# Fitting a helical minibinder to a Holdemania sugar transporter subunit

How do you cover exposed hydrophobic side chains when acidic residues and backbone groups needing hydrogen bonds lie right beside them? That was the problem at this site on the PTS N-acetylglucosamine transporter subunit IIBC from Holdemania.

Target sequence: MRKFLIATHGTLASGIQNALRIITGEIDRVMVIDAFAGPENPVNQIQIYFDQLNDQDEVIILTDLPGGSVNQMLIRYVKRPQTHLVSGVNLSLVLALILDPGEMDTCSLIRQAIPEARQQMLYINEKVEQMSAELNAFF

Starting binder, 66 residues in two helices: SDEEQTRADEEALQRTLSRHGTSSRNLERARSAGDKDAYIEAQMGVDWYGDLARKQIPVLEAAARQ

The predicted pose of the binder on its target:
Amino acid sequence: MRKFLIATHGTLASGIQNALRIITGEIDRVMVIDAFAGPENPVNQIQIYFDQLNDQDEVIILTDLPGGSVNQMLIRYVKRPQTHLVSGVNLSLVLALILDPGEMDTCSLIRQAIPEARQQMLYINEKVEQMSAELNAFF
Amino acid sequence: SDEEQTRADEEALQRTLSRHGTSSRNLERARSAGDKDAYIEAQMGVDWYGDLARKQIPVLEAAARQ
């Protein structure tokens, strides 16, 4: 099964999980680690997560900041079979990864999802100006 | 569970389709009224919920083939 681990400084991971549940109804495939948000050691939380995986599970790890302490704790797991690490997580990236019917290999999915998520980072003021200019010909 | 997840996915799709329908009706209303600001807002909704539905439907179809 393709599973997702979102690990972030603070409660960003839980916030993304909650938004996914509202938008898509995702319940079971997403686990989160809100590092440094409570008394639990993030290293132990990560260990418990990977210890509970089935051998057939494929994992996409999503971290907040490349080179940050959370990403550093997880980088060792890229050697694990069927395990992928992507940094710079946002809601659009997770949506692009989760809403795949399972017909694409995971590396290809990740390579497609990253630019798709970047394209959702829009300066809406400019978008509105463009749309308004286009509509002047018809209104 | 798989059954619980499928039910949640179906409910999420129904919400997406309902919101797409609302945006589409608002788009037509704005066009008829000549309301450019409302048109832009509604078009963003049509685009967003349409794209979301196009991604959600294949997921449900793949689950149904199980």
């Amino acid at each position: 099964m393709r599973k997702f681990l979102i690990a972030t400084h603070g409660t960003l991971a839980s916030g993304i999980q909650n938004a996914l549940r509202i938008i898509t109804g995702e319940i079971d495939r997403v686990m989160v680690i809100d590092a440094f948000a409570g008394p639990e050691n993030p290293v132990n939380q990560i260990q418990i997560y990977f210890d509970q995986l089935n051998d057939q599970d494929e994992v996409i790890i999503l971290t907040d900041l490349p080179g940050g302490s959370v990403n550093q704790m997880l980088i060792r797991y890229v050697k694990r079979p069927q395990t992928h690490l992507v940094s710079g997580v946002n809601l659009s990236l997770v949506l692009a990864l989760i809403l795949d019917p399972g017909e694409m290999d995971t590396c290809s999915l990740i390579r497609q999802a990253i630019p798709e998520a970047r394209q959702q980072m829009l300066y809406i003021n400019e978008k509105v100006e463009q749309m308004s200019a286009e509509l002047n010909a018809f209104f | 569970s798989d059954e619980e997840q499928t039910r949640a996915d179906e409910e999420a799709l129904q919400r997406t389709l309902s919101r797409h329908g609302t945006s589409s009706r608002n788009l037509e209303r704005a066009r008829s009224a000549g309301d450019k600001d409302a048109y832009i807002e509604a078009q963003m909704g049509v685009d967003w919920y349409g794209d979301l539905a196009r991604k959600q439907i294949p997921v449900l179809e793949a689950a149904a083939r199980q």

Every structure and effect described here rests on computational prediction, not measurement. Each candidate was made from the best design so far, called the parent. Residues belong to the binder unless labelled as the target's.

## 1. D9→E

Given D9→E, the binder was predicted to bind the target better. In helix 1, D9 had only grazed target T24. The longer glutamate sat near target E26, a like-charge pairing that hardly explains a gain. However, Q5 also settled against target E26 and I27, so the benefit may have been indirect. This candidate became the parent.

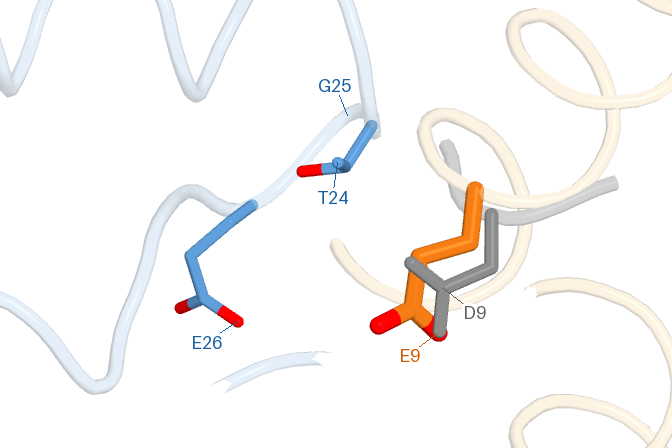
D9→E beside target T24, G25 and E26, with the old side chain gray, the new one orange and target residues blue. Only one of the repeated predictions is pictured each time, with dashes for its possible hydrogen bonds; the discussion ignores those that don't recur across predictions.

## 2. P58→K + V59→H

Carrying P58→K + V59→H, the binder was expected to bind better than the parent. In helix 2, H59 rested on target L99 as valine had, while K58 made less contact with target P101 than proline. Q56 also picked up target L99. Removing a proline may have steadied the helix, although neither change was tested alone. Both were kept.

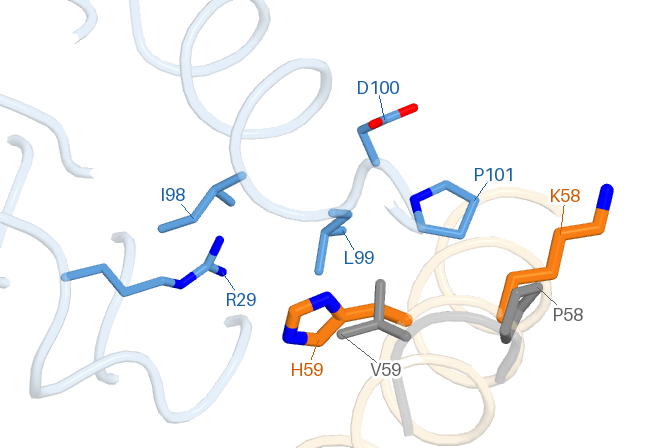
P58→K + V59→H near target R29, L99 and P101.

## 3. A8→L

The binder bearing A8→L was computed to stick about as well as the parent. Leucine kept alanine's contact with target G25 and extended to target I27. Meanwhile, Q5 traded its hydrogen bond to target E26 for one to the backbone of target G25. The added bulk seemed merely tolerated, and the parent stayed.

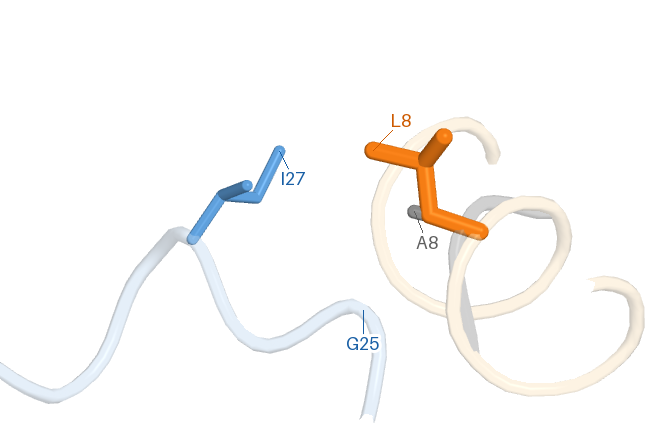
A8→L with target G25 and I27.

## 4. K55→R

The K55→R variant was predicted to leave the binder about as able to bind. Arginine still lay against target L99, but lysine's salt bridge to target E116 disappeared. That suggests the bridge was dispensable, at least with a long, positive side chain in place. The change was not kept.

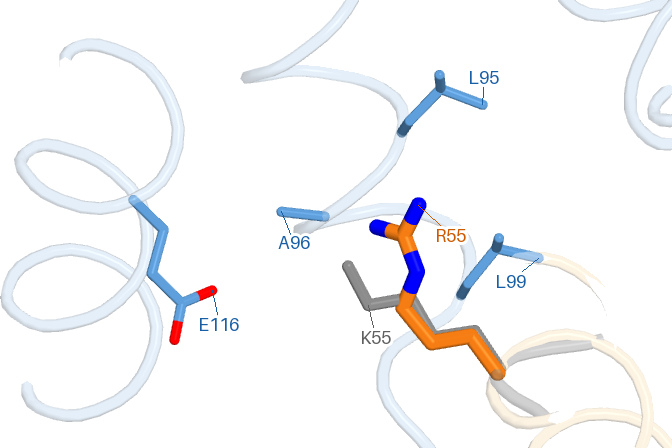
K55→R among target L95, L99 and E116.

## 5. E9→D + K58→N

With E9→D + K58→N, the binder was expected to bind far worse. Shortening residue 9 loosened its contact with target G25, and E4 and Q5 lost contacts along the same loop. N58, like lysine, only skimmed target P101. Together with candidate 1, this points toward the aspartate, though asparagine's poor helix propensity may have contributed. Both were dropped.

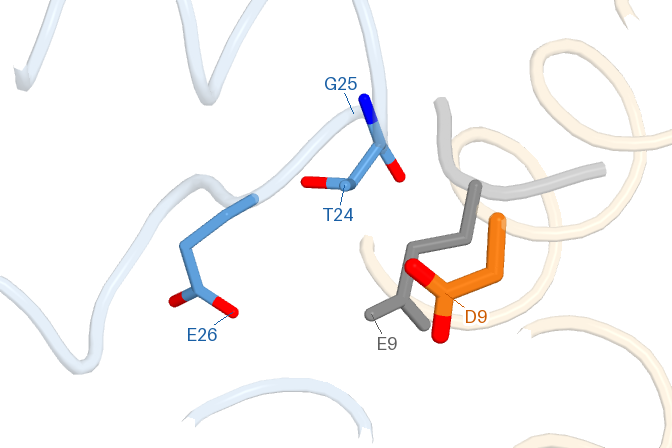
E9→D next to target T24, G25 and E26.

## 6. A12→T + W48→N + H59→W

Carrying A12→T + W48→N + H59→W, the binder had weaker predicted binding than the parent. T12 added target I23 to alanine's contact with target T24, N48 lost tryptophan's faint touch on target Q120, and W59 stayed on target L99. Q5 lost its hold on target E26 and D28. A β-branched threonine might have disturbed helix 1, but no single cause was established. The parent stood.

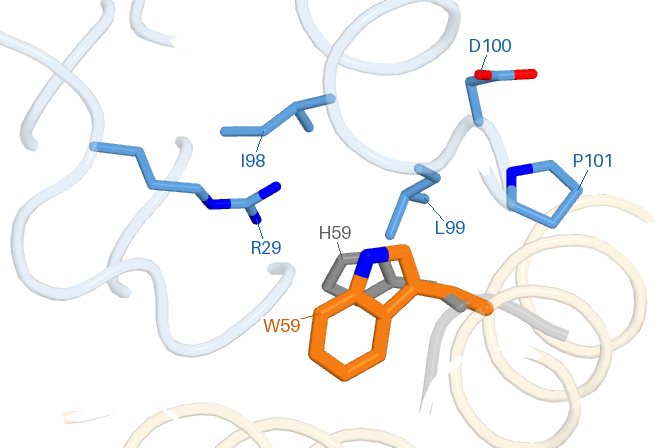
H59→W near target R29, L99 and P101.

## 7. A8→N + K55→P

The binder bearing A8→N + K55→P was modelled as sticking worse than the parent. N8 still met target G25, while P55 kept target L99 but lost the salt bridge to target E116. Arginine had lost that bridge without penalty, so proline's disruption of helical hydrogen bonding is a likelier cause, perhaps alongside the asparagine. Neither change survived.

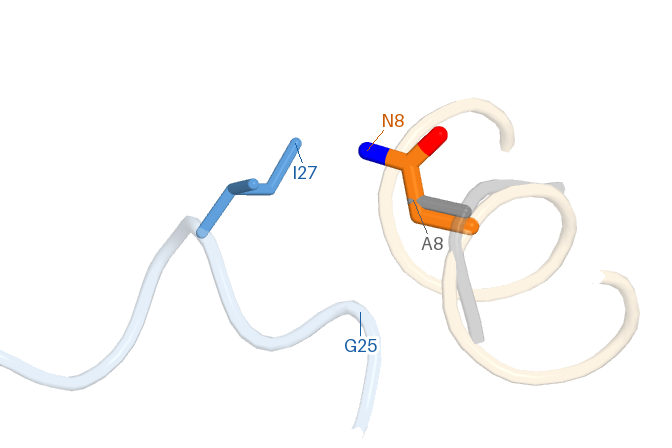
A8→N beside target G25 and I27.

## 8. E9→Q + A12→L

The E9→Q + A12→L variant was predicted to be far less able to bind. In the parent, E9 lay against target G25 and A12 against target T24. The candidate could not be placed reliably on the target, so there were no new contacts to interpret. Leucine may have crowded a spot suited to a small residue, but that is conjecture. Both were discarded.

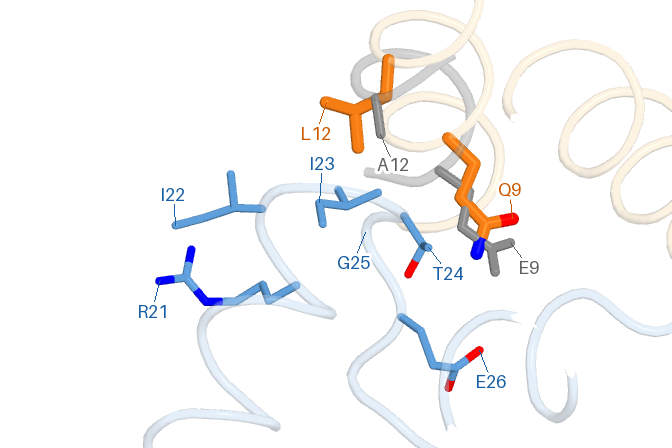
E9→Q + A12→L with the target stretch from R21 to E26.

## 9. Y39→K + I40→L

Given Y39→K + I40→L, the binder was expected to bind far worse. Y39 had leaned on target L135, and I40 had nestled among target V128, M131, S132 and L135. Lysine made no lasting contact, and leucine retained only target V128 and M131. Q43 and M44 also came away from target M131. The pair probably loosened the hydrophobic fit along this target helix, and was rejected.

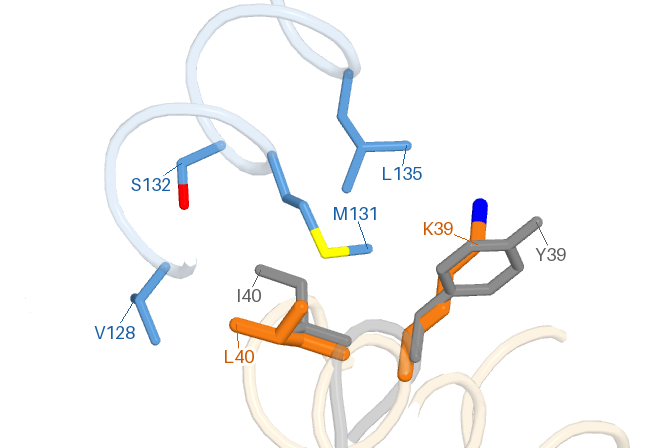
Y39→K + I40→L with target V128, M131, S132 and L135.

## 10. Y39→I + M44→W

Carrying Y39→I + M44→W, the binder was computed to bind worse than the parent. I39 still reached target L135, and W44 added target I124 to methionine's contacts with target K127 and M131. However, I40 lost target V128, and K36 no longer rested on target S132. The new shapes may have displaced their neighbors. The parent was retained.

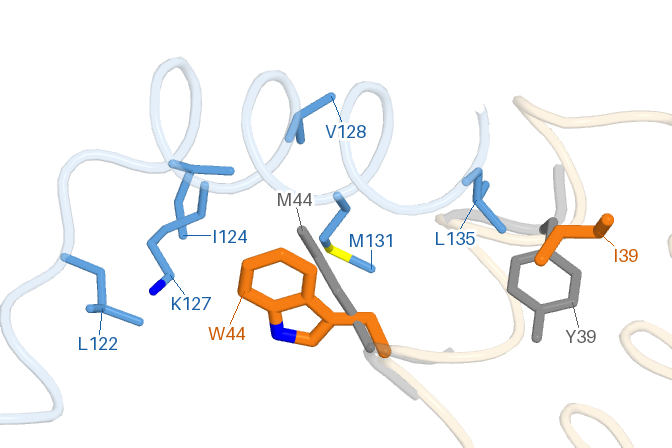
Y39→I + M44→W along target I124, K127, M131 and L135.

## 11. R15→Y + K55→E + K58→H

The binder bearing R15→Y + K55→E + K58→H was predicted to stick far worse than the parent. Tyrosine lost arginine's hydrogen bond to the backbone of target I22. E55 kept target L99 but could not pair with target E116, while H58 sat more fully on target P101. The missing hydrogen bond and the charge reversal are both plausible causes. Nothing was carried forward.

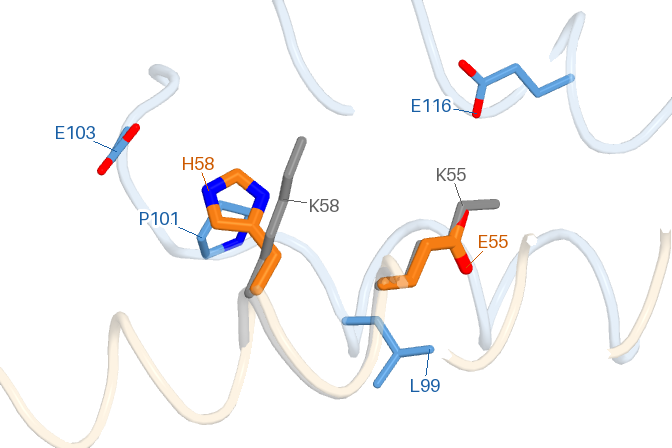
K55→E + K58→H near target L99, P101, E103 and E116.

## 12. A8→L + E9→Y

The A8→L + E9→Y variant was expected to leave the binder better able to bind. L8 again spanned target G25 and I27. Tyrosine lay across target G25 and E26 and hydrogen-bonded to the latter, replacing a like-charge pairing. Farther off, H59 gained a hydrogen bond to target R29.

Because A8→L alone had been neutral on this same parent, the gain probably came from tyrosine, possibly with leucine's help. Its ring can cover a loop while its hydroxyl donates to a carboxylate. Both changes entered the parent.

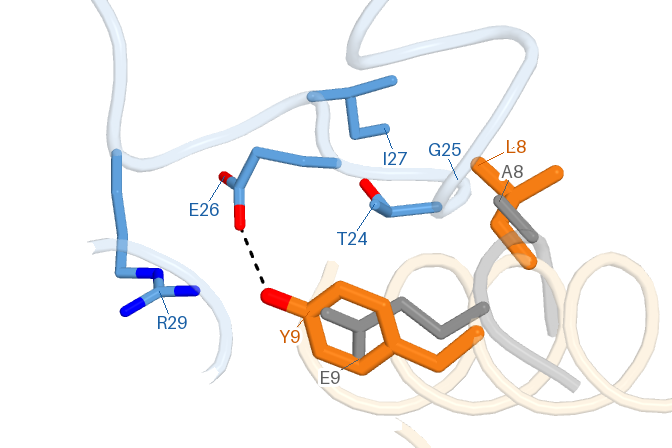
A8→L + E9→Y with target G25, E26, I27 and R29.

## 13. M44→H + Q56→I

With M44→H + Q56→I, the binder was predicted to bind far worse. Histidine gave up methionine's contacts with target K127 and M131. Q56 had hydrogen-bonded to the backbone of target I23 and rested on target L99, whereas isoleucine, with no side-chain donor, only brushed them. Either loss could have mattered, and neither change was kept.

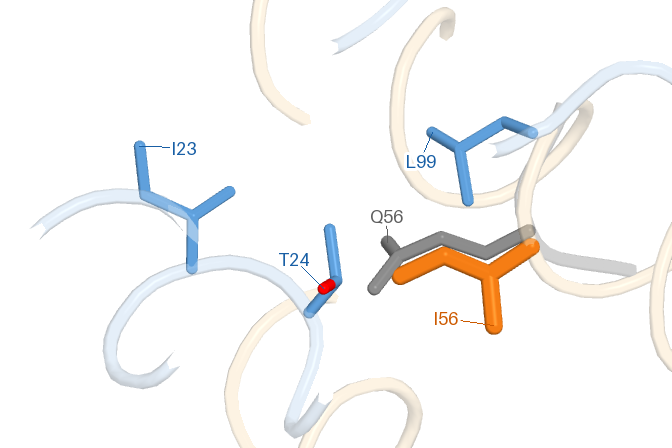
Q56→I beside target I23, T24 and L99.

## 14. R29→K + Q43→I + A63→F

Carrying R29→K + Q43→I + A63→F, the binder was computed to bind better than the parent. Binder positions 29 and 63 had no consistent target contact before or after, and I43 touched target M131 less than glutamine had. K36 settled onto target S132, while R65 lost a salt bridge to target E103. These contacts do not explain the gain. All three changes were carried forward.

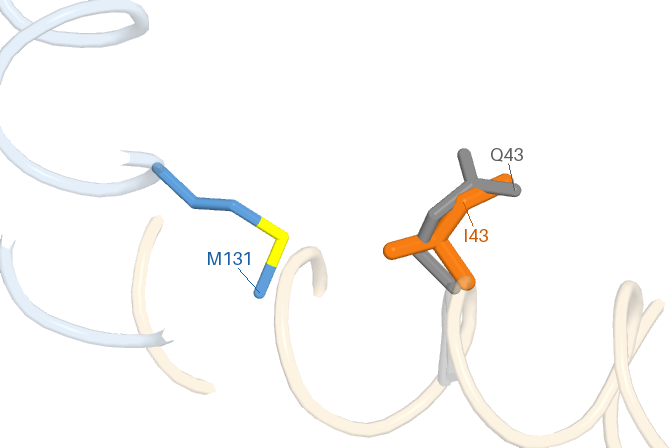
Q43→I next to target M131.

## 15. Y9→T + R15→L + H59→V

The binder bearing Y9→T + R15→L + H59→V was modelled as sticking far worse than the parent. T9 lost target G25 and E26, L15 lost the backbone of target I22, and V59 kept target L99 but not target R29. Each change removed a hydrogen bond, which likely hurt, although their shares cannot be separated. The parent stayed.

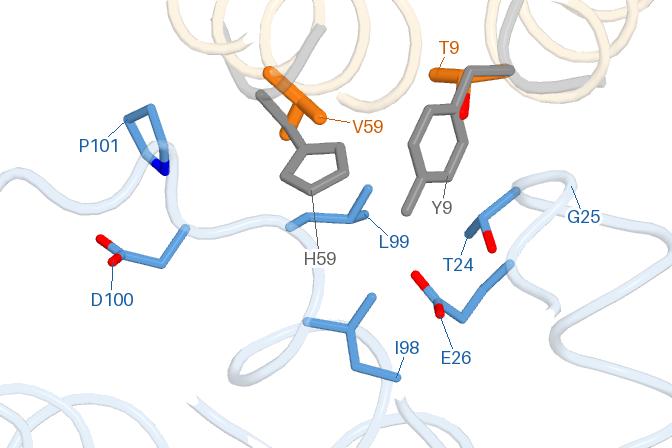
Y9→T + H59→V with target T24, G25, E26 and L99.

## 16. Y9→L + I40→Q + Q56→T

The Y9→L + I40→Q + Q56→T variant was predicted to be far less able to bind. No trustworthy binding arrangement emerged, so only the old contacts offer clues. Leucine could not reproduce Y9's hydrogen bond to target E26, glutamine made the residue facing target V128 and M131 polar, and threonine was perhaps too short to reach the backbone of target I23. The candidate was set aside.

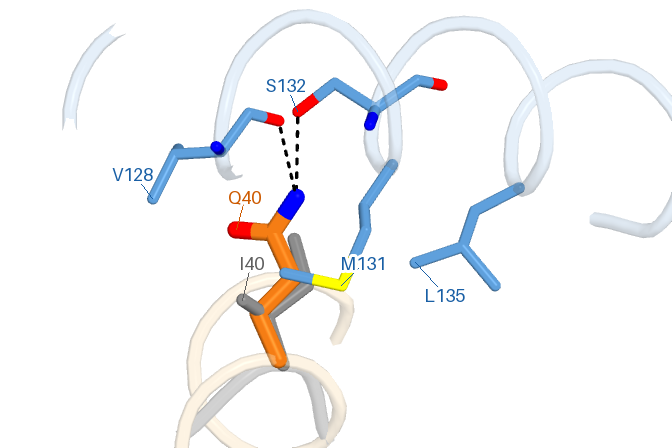
I40→Q with target V128, M131, S132 and L135.

## What this target wants from a binder

The best design was candidate 14, predicted to bind far better than the start and with a confidently modelled interface. It carried A8→L + D9→Y + R29→K + Q43→I + P58→K + V59→H + A63→F.

Final sequence: SDEEQTRLYEEALQRTLSRHGTSSRNLEKARSAGDKDAYIEAIMGVDWYGDLARKQIKHLEAFARQ

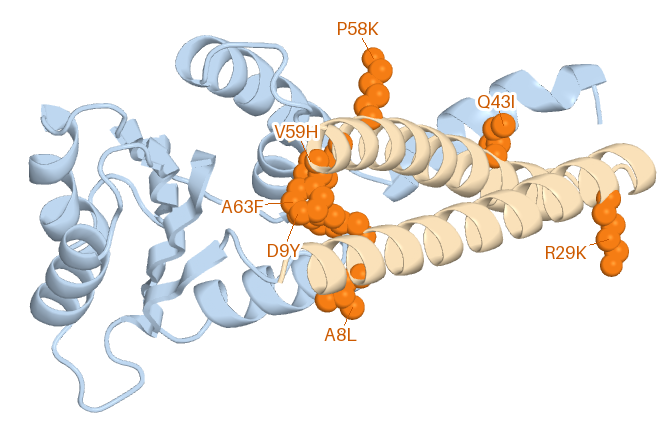
The final complex, with the target pale blue, the binder pale orange and side chains that differ from the start as orange spheres.

Along target I22 to D28, the predictions favored close packing combined with hydrogen bonds. Q5, R15 and Q56 supplied long polar side chains that reached the target backbone, and Y9 paired with target E26. Position 8 accepted alanine or leucine, while position 12 stayed small.

Along target V128 to F139, they favored hydrophobic side chains of particular shapes: aromatic Y39, branched I40 and flexible M44, with K36 hydrogen-bonding to target S132 and N136. Around target L99, they favored lysine or arginine at 55 and the K58/H59 pair, whose histidine could also reach target R29.

The predictions argued against aspartate at 9, larger residues at 12, proline or an acid at 55, polar replacements at 39, 40 and 44, and removing the hydrogen-bonding groups at 9, 15 and 56. Most of those changes arrived in combination, so each warning is an inference worth testing alone.